Changes to a minibinder against glycine cleavage system H protein

The target is glycine cleavage system H protein: MRSASQPSSLPTIPRRADPKETTVYPDDLKYTTEHEWVRSPGEAEGSVRIGITHFAQDALGDIVYVSLPSVGDQVTAGDTCGELESTKSVSDIYAPLTGEVVARNDALDATPELVNNDPYAAGWLFEIVPADAGAVDGLLDSATYQSGLEG

The starting binder is: EYYSSEEEIIEELERILKLVRSGAAPPEELLKKLRKIYLPLKKMPNANEAKKMFYEVFRLAYKAKKAQQ

Modelled complex:
């Protein structure tokens, strides 16, 4: 007998497998080497949602300002498209995919700490409609992303 | 950390805002001052007006920095 539902609420595997923050890297997301996550689908039709990982927000410290692309902007995979300002440093935001920006998280203007406190949900950054809908499949899965953090 | 009240923080933010608007000080120096205000502000209970003003002033100083680059 095997249960697939709520038994995973017991923190057995993450405790033994990884003492780092890697237990907070959802398996249903895609990732970049620049520490961004991509959720497909996003909220807007045809879109994907983008944010930064637990690793990135932890490394940056308290986020005090987020510079995001404007709705209607075209972004190119691998190019910078925004910035995160923290109490410790400034970090670029890289576009994970080529496409058109269709939404941005305006709550971050008044509450940038959402990026720290809830990076995979309320702390999202922006959404794009990818120029190539299949490009998201070329991004890293959670296991591959986590293996790169060992460096 | 040498700010003991919300009013003291607001007064400092008003001084910084005036400097941002006039261009009288380098924006990077103003951002540095703002970063030092953040920790006492974060720890201060019931400082919503100062927090709102902080983020507005930070945004303006950031934009001034980018306009000079």
């Amino acid at each position: 007998m095997r249960s697939a539902s709520q038994p995973s609420s017991l923190p057995t595997i993450p405790r033994r497998a990884d003492p780092k923050e890697t237990t907070v890297y959802p398996d249903d997301l895609k990732y970049t080497t620049e520490h961004e996550w991509v959720r497909s689908p996003g909220e807007a039709e045809g879109s994907v949602r983008i944010g930064i990982t637990h690793f990135a927000q932890d490394a940056l410290g308290d986020i005090v300002y987020v510079s995001l692309p404007s709705v209607g902007d075209q972004v190119t995979a691998g190019d910078t498209c925004g910035e995160l300002e923290s109490t410790k440093s400034v970090s670029d935001i890289y576009a994970p995919l080529t496409g058109e920006v269709v939404a941005r998280n305006d709550a971050l203007d008044a509450t940038p700490e959402l990026v720290n406190n809830d990076p995979y949900a309320a702390g999202w950054l922006f959404e794009i409609v990818p120029a190539d809908a299949g490009a998201v499949d070329g991004l890293l899965d959670s296991a591959t992303y986590q293996s790169g953090l060992e460096g | 950390e040498y700010y003991s009240s919300e009013e003291e923080i607001i007064e400092e933010l008003e001084r910084i805002l005036k400097l941002v608007r006039s261009g009288a000080a380098p924006p990077e120096e103003l951002l540095k001052k703002l970063r030092k205000i953040y920790l006492p502000l974060k720890k201060m209970p019931n400082a919503n007006e100062a927090k709102k003003m902080f983020y507005e002033v930070f945004r303006l100083a950031y934009k001034a920095k980018k306009a000079q680059q």

All structures and binding effects described here are computed predictions, and none has been measured in an experiment.

1. The change modeled here is R59K, and it appears to enhance binding greatly over the starting design. Binder Arg59, on helix 3, lies against target Tyr65, and the lysine does the same. Both offer an aliphatic stem to the ring and a positive charge to an acidic target, so the contacts do not explain the size of the gain. This mutant becomes the template, the best design so far, on which further changes are made.

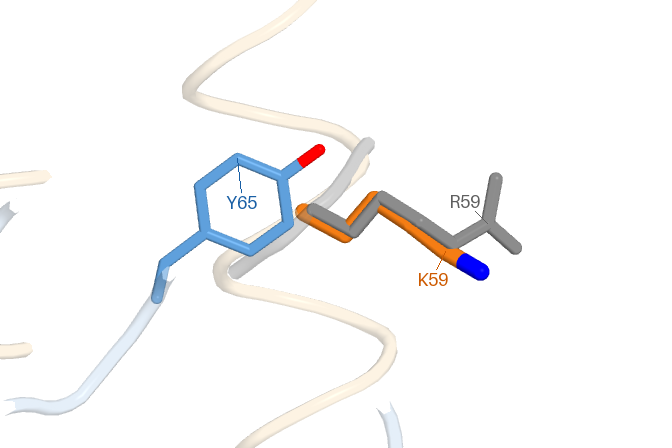
R59K beside target Tyr65, with the old side chain in gray, the new one in orange and the target residue in blue. Dashes in these pictures mark polar contacts in a single prediction; the text follows the consensus of the predictions, so the two can differ.

2. If I had to sum up the prediction for Y38F with Y62H, it would be far worse than the template. Binder Tyr38, on helix 2, rests on target Asp62, Val64 and Thr87. Binder Tyr62 covers target Tyr65, Ser67 and Glu85 and hydrogen bonds to Glu83. Phenylalanine lacks the hydroxyl, and the shorter histidine may not span the same surface. The mutant cannot be placed reliably on the target, and either change could be responsible.

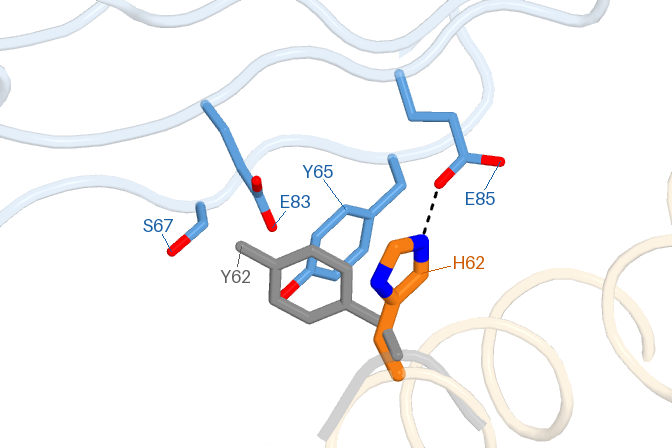
Y62H with target Tyr65, Ser67, Glu83 and Glu85.

3. With R35E, F58I, K63Y and K65R in place, predicted binding is much weaker than for the template. Binder Arg35 forms a salt bridge with target Glu85, hydrogen bonds to the backbone of Ser86 and leans on Thr87, so a glutamate here would probably be repelled. Isoleucine removes the ring that binder Phe58 lays across target Val64, Tyr65 and Glu85. The other changes look milder, since binder Lys63 only grazes target Tyr65, and arginine keeps the charge that binder Lys65 offers target Glu85. No dependable complex emerges to test this reading.

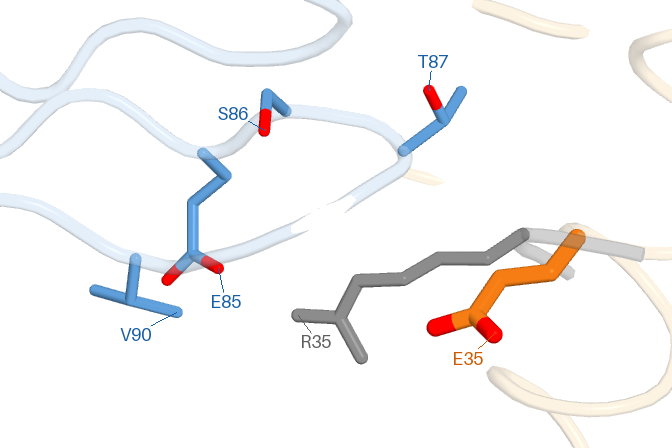
R35E with target Glu85, Ser86, Thr87 and Val90.

4. Following R35S, Y55W, K59V and K66Q, the target is expected to be bound far less well than by the template. Binder Tyr55 sits against target Val64, Ala110 and Pro112 and hydrogen bonds to Glu113, an arrangement that the bulkier tryptophan may not reproduce. The other changes strip positive charge from binder positions facing target Glu85, Tyr65 and Glu83, respectively. That plausibly hurts on an acidic surface, but the model settles on no binding mode and the effects cannot be separated.

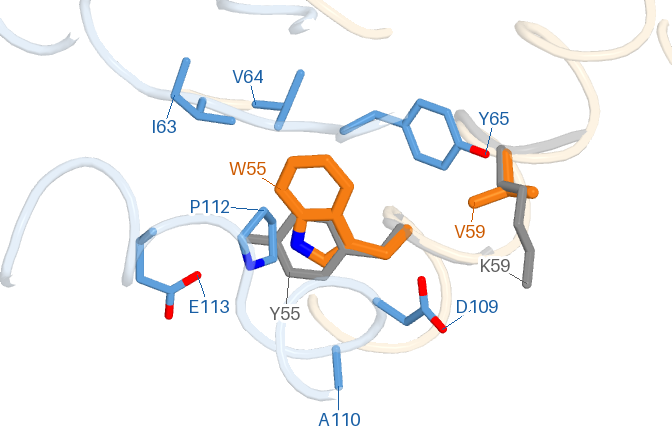
Y55W and K59V laid onto the template's pose, near target Val64, Tyr65, Ala110, Pro112 and Glu113.

5. By the model's reckoning, the mutant with Y38K, K59R, K65Y and K66D is a much weaker binder than the template. Binder Lys65 and Lys66 form salt bridges with target Glu85 and Glu83. Tyrosine cannot make the first, and aspartate would bring a like charge to the second. The binder also gives up the Tyr38 ring and undoes the favorable change of mutant 1. Any of these could contribute, and the new contacts are too uncertain to read.

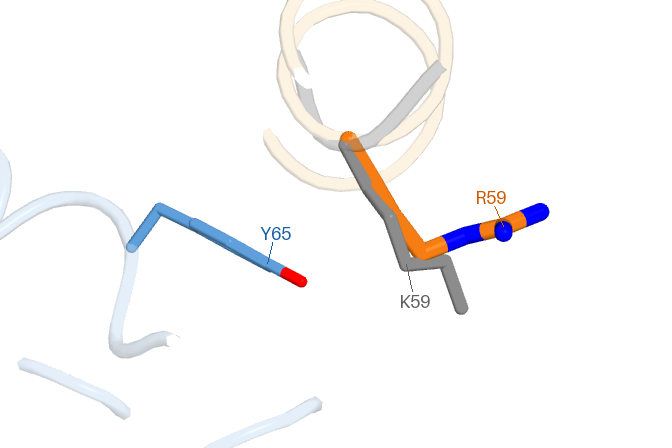
K59R laid onto the template's pose, beside target Tyr65.

6. What is modeled in this case is K32E with K36R, and the pair appears to enhance binding. Neither of these helix 2 positions keeps a steady contact with the target, before or after. An effect on the helix itself or on the binder's charge distribution is conceivable, but the interface offers no direct explanation. Both changes join R59K in the template.

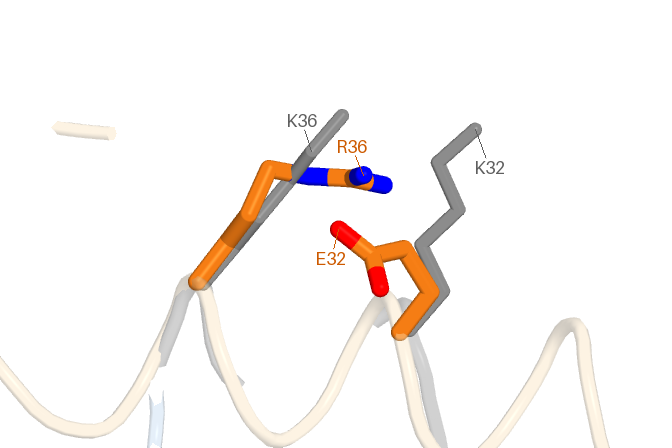
K32E and K36R, with no target residue close enough to be drawn.

7. In a word, the prediction for F54L with F58Y is neutral. Binder Phe54 touches target Val64, whereas leucine makes no lasting contact. Binder Tyr58 keeps the ring against target Val64, Tyr65 and Glu85 and adds a hydrogen bond to Glu85. Elsewhere, binder Leu39 comes to rest on target Thr87, while binder Arg35 loses its bond to the backbone of target Ser86. The gains and losses may simply cancel, and the template stays as it is.

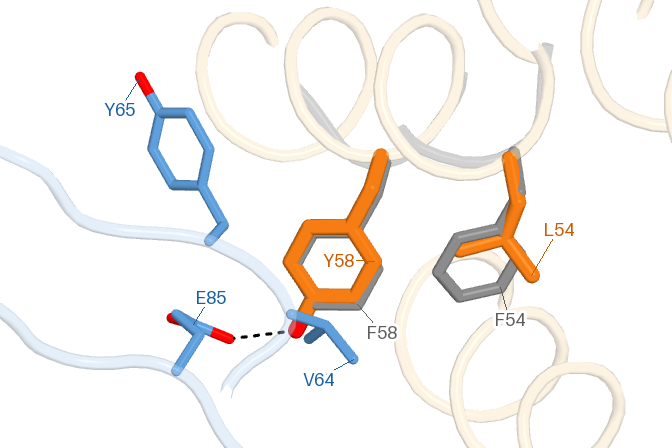
F58Y and F54L with target Val64, Tyr65 and Glu85.

8. With R35F and Y55Q in place, computed binding is far weaker than for the template. Phenylalanine cannot replace binder Arg35 in its polar contacts with target Glu85 and Ser86. Glutamine might still hydrogen bond, but it lacks the broad face that binder Tyr55 presents to target Val64, Ala110 and Pro112. Either loss could explain why the model finds no convincing fit.

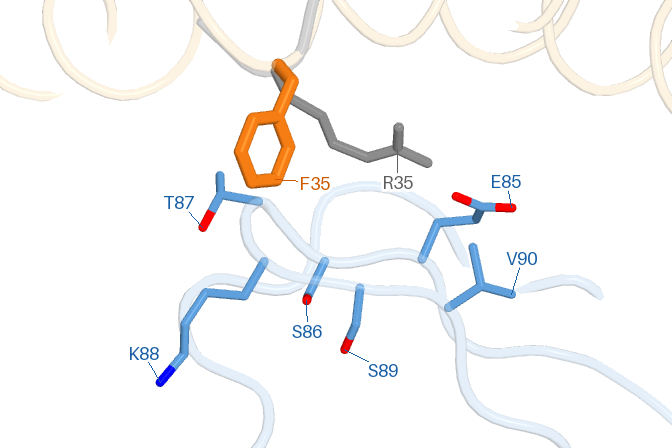
R35F laid onto the template's pose, along the target stretch from Glu85 to Val90.

9. Following Y55M and K65W, the target is predicted to be bound much more poorly than by the template. Methionine is hydrophobic, but it has neither the ring of binder Tyr55 nor its hydroxyl for target Glu113. Tryptophan puts a large neutral group where binder Lys65 pairs with target Glu85. Each change takes a partner from a target carboxylate, which may be the trouble, though there is no reliable structure to inspect.

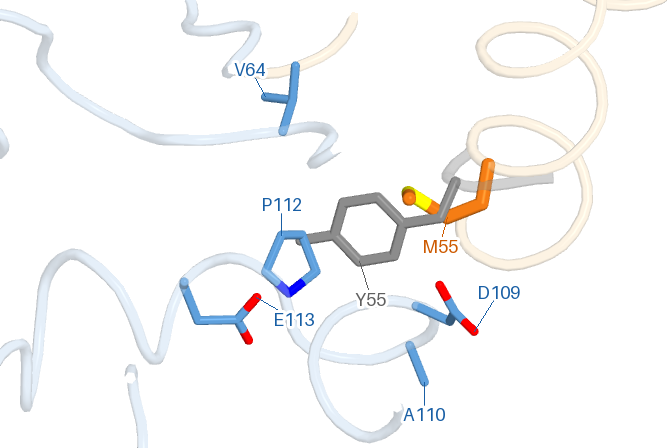
Y55M with target Val64, Asp109, Ala110, Pro112 and Glu113.

10. By the model's reckoning, the F58N mutant is a weaker binder than the template. Asparagine hydrogen bonds to target Glu85 but gives up the packing of binder Phe58 against target Val64, Tyr65 and Glu85. The effects spread, and binder Tyr38 gains a hydrogen bond to target Asp62. Meanwhile binder Arg35 lets go of the target Ser86 backbone, binder Tyr55 leaves target Ala110, and binder Lys51 loses the salt bridge it makes with target Glu113 in the template. I infer that the new hydrogen bonds do not repay the loss of the ring, which may also help seat its neighbors.

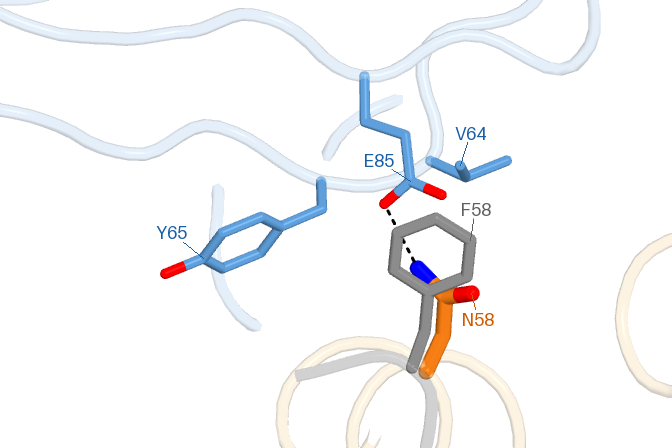
F58N with target Val64, Tyr65 and Glu85.

11. Here R35L, K42R, F58Y and Y62L are modeled together, and they appear to impair binding severely. Leucine cannot supply the salt bridge from binder Arg35 to target Glu85, or the hydrogen bond from binder Tyr62 to target Glu83. I suspect those changes most, since arginine keeps the charge that binder Lys42 offers target Asp62, and F58Y is tolerated in mutant 7. With no trustworthy complex and no change isolated, that remains a suspicion.

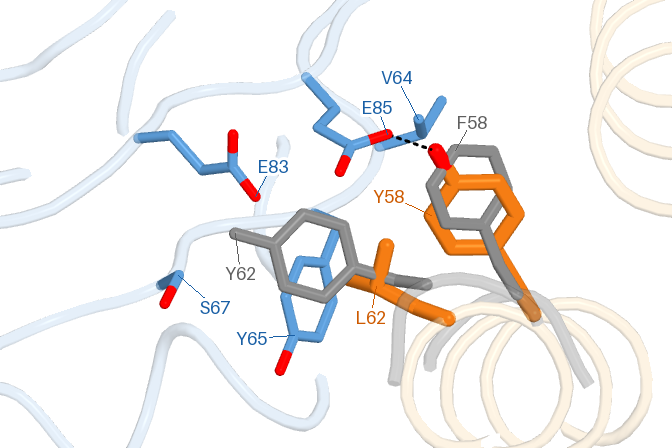
Y62L and F58Y with target Val64, Tyr65, Ser67, Glu83 and Glu85.

12. Summed up briefly, the prediction for R35N, K51E, Y55W and K66R is far worse. Asparagine is shorter than binder Arg35 and has no charge for target Glu85. Target Glu113 would face a glutamate in place of binder Lys51 and would also lose the hydroxyl of binder Tyr55. Only K66R preserves its charge, opposite target Glu83. Poorer charge matching is a reasonable guess, but the model leaves the binder's position unresolved.

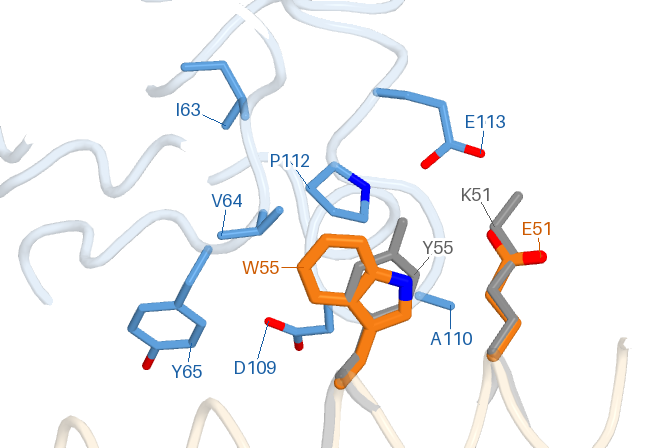
Y55W and K51E laid onto the template's pose, near target Val64, Ala110, Pro112 and Glu113.

13. With F58Y alone in place, predicted binding is about the same as for the template. The ring still covers target Val64, Tyr65 and Glu85. As in mutant 7, a hydrogen bond to target Glu85 appears while binder Arg35 loses its bond to the target Ser86 backbone, which looks like an even trade. The comparison also suggests that F54L costs little in that mutant. The template keeps Phe58.

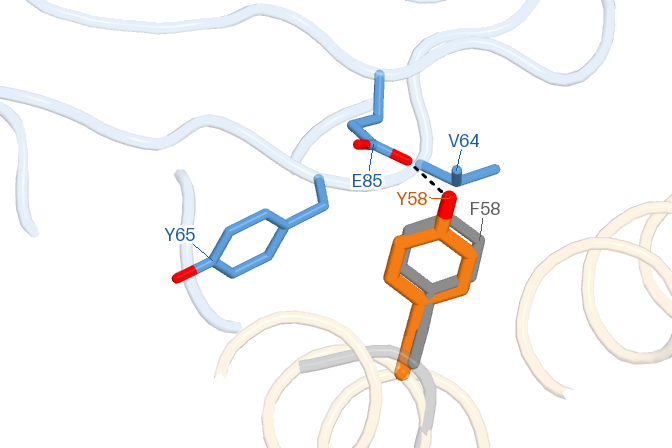
F58Y with target Val64, Tyr65 and Glu85.

14. Following F58S, the target is expected to be bound far more weakly than by the template. Serine is small and polar, with little to lay over target Val64, Tyr65 and Glu85, and this change alone leaves the model without a credible complex. Tyrosine matches phenylalanine here, asparagine falls short and serine falls much further, so the position seems to need a large packing surface.

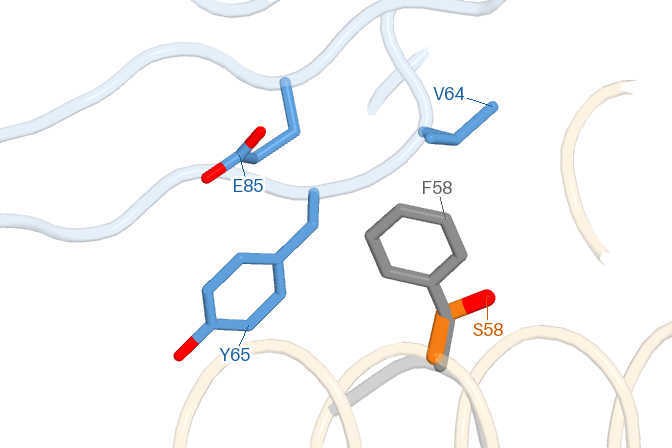
F58S with target Val64, Tyr65 and Glu85.

15. By the model's reckoning, the mutant with K18D, L39E, F54Y and K65R is a stronger binder than the template. Binder Tyr54 keeps the phenylalanine's contact with target Val64, and binder Arg65 keeps the lysine's salt bridge with target Glu85. Binder position 18, on helix 1, has no steady contact either way. Binder Leu39 has none either, but Glu39 comes close to target Asp62, a like charge that would ordinarily be unfavorable. Arginine's guanidinium may pair better with the carboxylate, but the contacts do not really explain the gain, and no single change can claim it. All four enter the template.

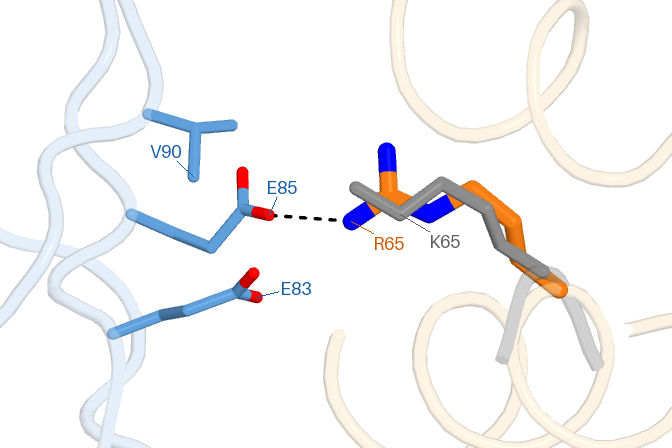
K65R with target Glu83, Glu85 and Val90.

16. What is modeled here is Y38K, K42N, Y55I and F58V, and the set appears to impair binding greatly. It removes the rings of binder Tyr38, Tyr55 and Phe58, all of which touch target Val64, along with the charge that pairs binder Lys42 with target Asp62. Isoleucine and valine are hydrophobic but probably too compact to cover the same ground. No clear bound arrangement emerges, the blame cannot be apportioned, and the template stands.

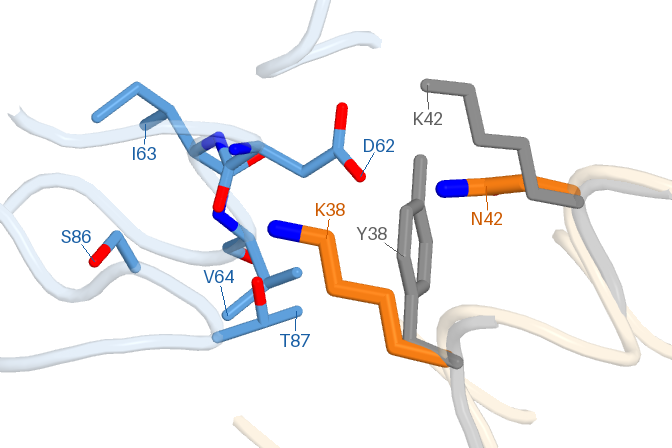
Y38K and K42N laid onto the template's pose, near target Asp62, Val64 and Thr87.

The best design overall is mutant 15, which carries K18D, K32E, K36R, L39E, F54Y, R59K and K65R. It is predicted to bind far better than the starting design, and its modeled interface is well defined.

Its sequence is: EYYSSEEEIIEELERILDLVRSGAAPPEELLEKLRRIYEPLKKMPNANEAKKMYYEVFKLAYKARKAQQ

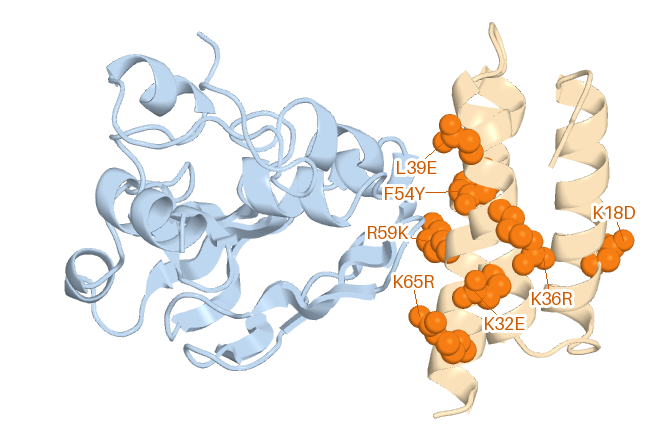
The whole final complex, with the target in pale blue, the binder in pale orange and the side chains that differ from the start as orange spheres.

Against this target, the predictions favor aromatic rings gathered over target Val64 and Tyr65, bordered by positive charges that meet the surrounding carboxylates. The clearest evidence is at binder position 58, where phenylalanine and tyrosine serve about equally and smaller polar residues lose ground, and at position 59, where lysine is much preferred to arginine. The best design also keeps its Tyr38, Tyr55 and Tyr62, the latter two combining packing with hydrogen bonds, to target Glu113 and to target Ser67 and Glu83, respectively. Binder position 54 seems more forgiving.

Around the rings, the favored pattern pairs binder Arg35 and Arg65 with target Glu85, binder Lys42 with target Asp62, and binder Lys66 with target Glu83. The case for these charges and for the retained tyrosines rests on combined changes, so it is less certain position by position. The predictions argue against trading the central rings for smaller side chains and against neutralizing or reversing those charges. They favor keeping that framework while trying conservative changes at its edge and substitutions outside the interface.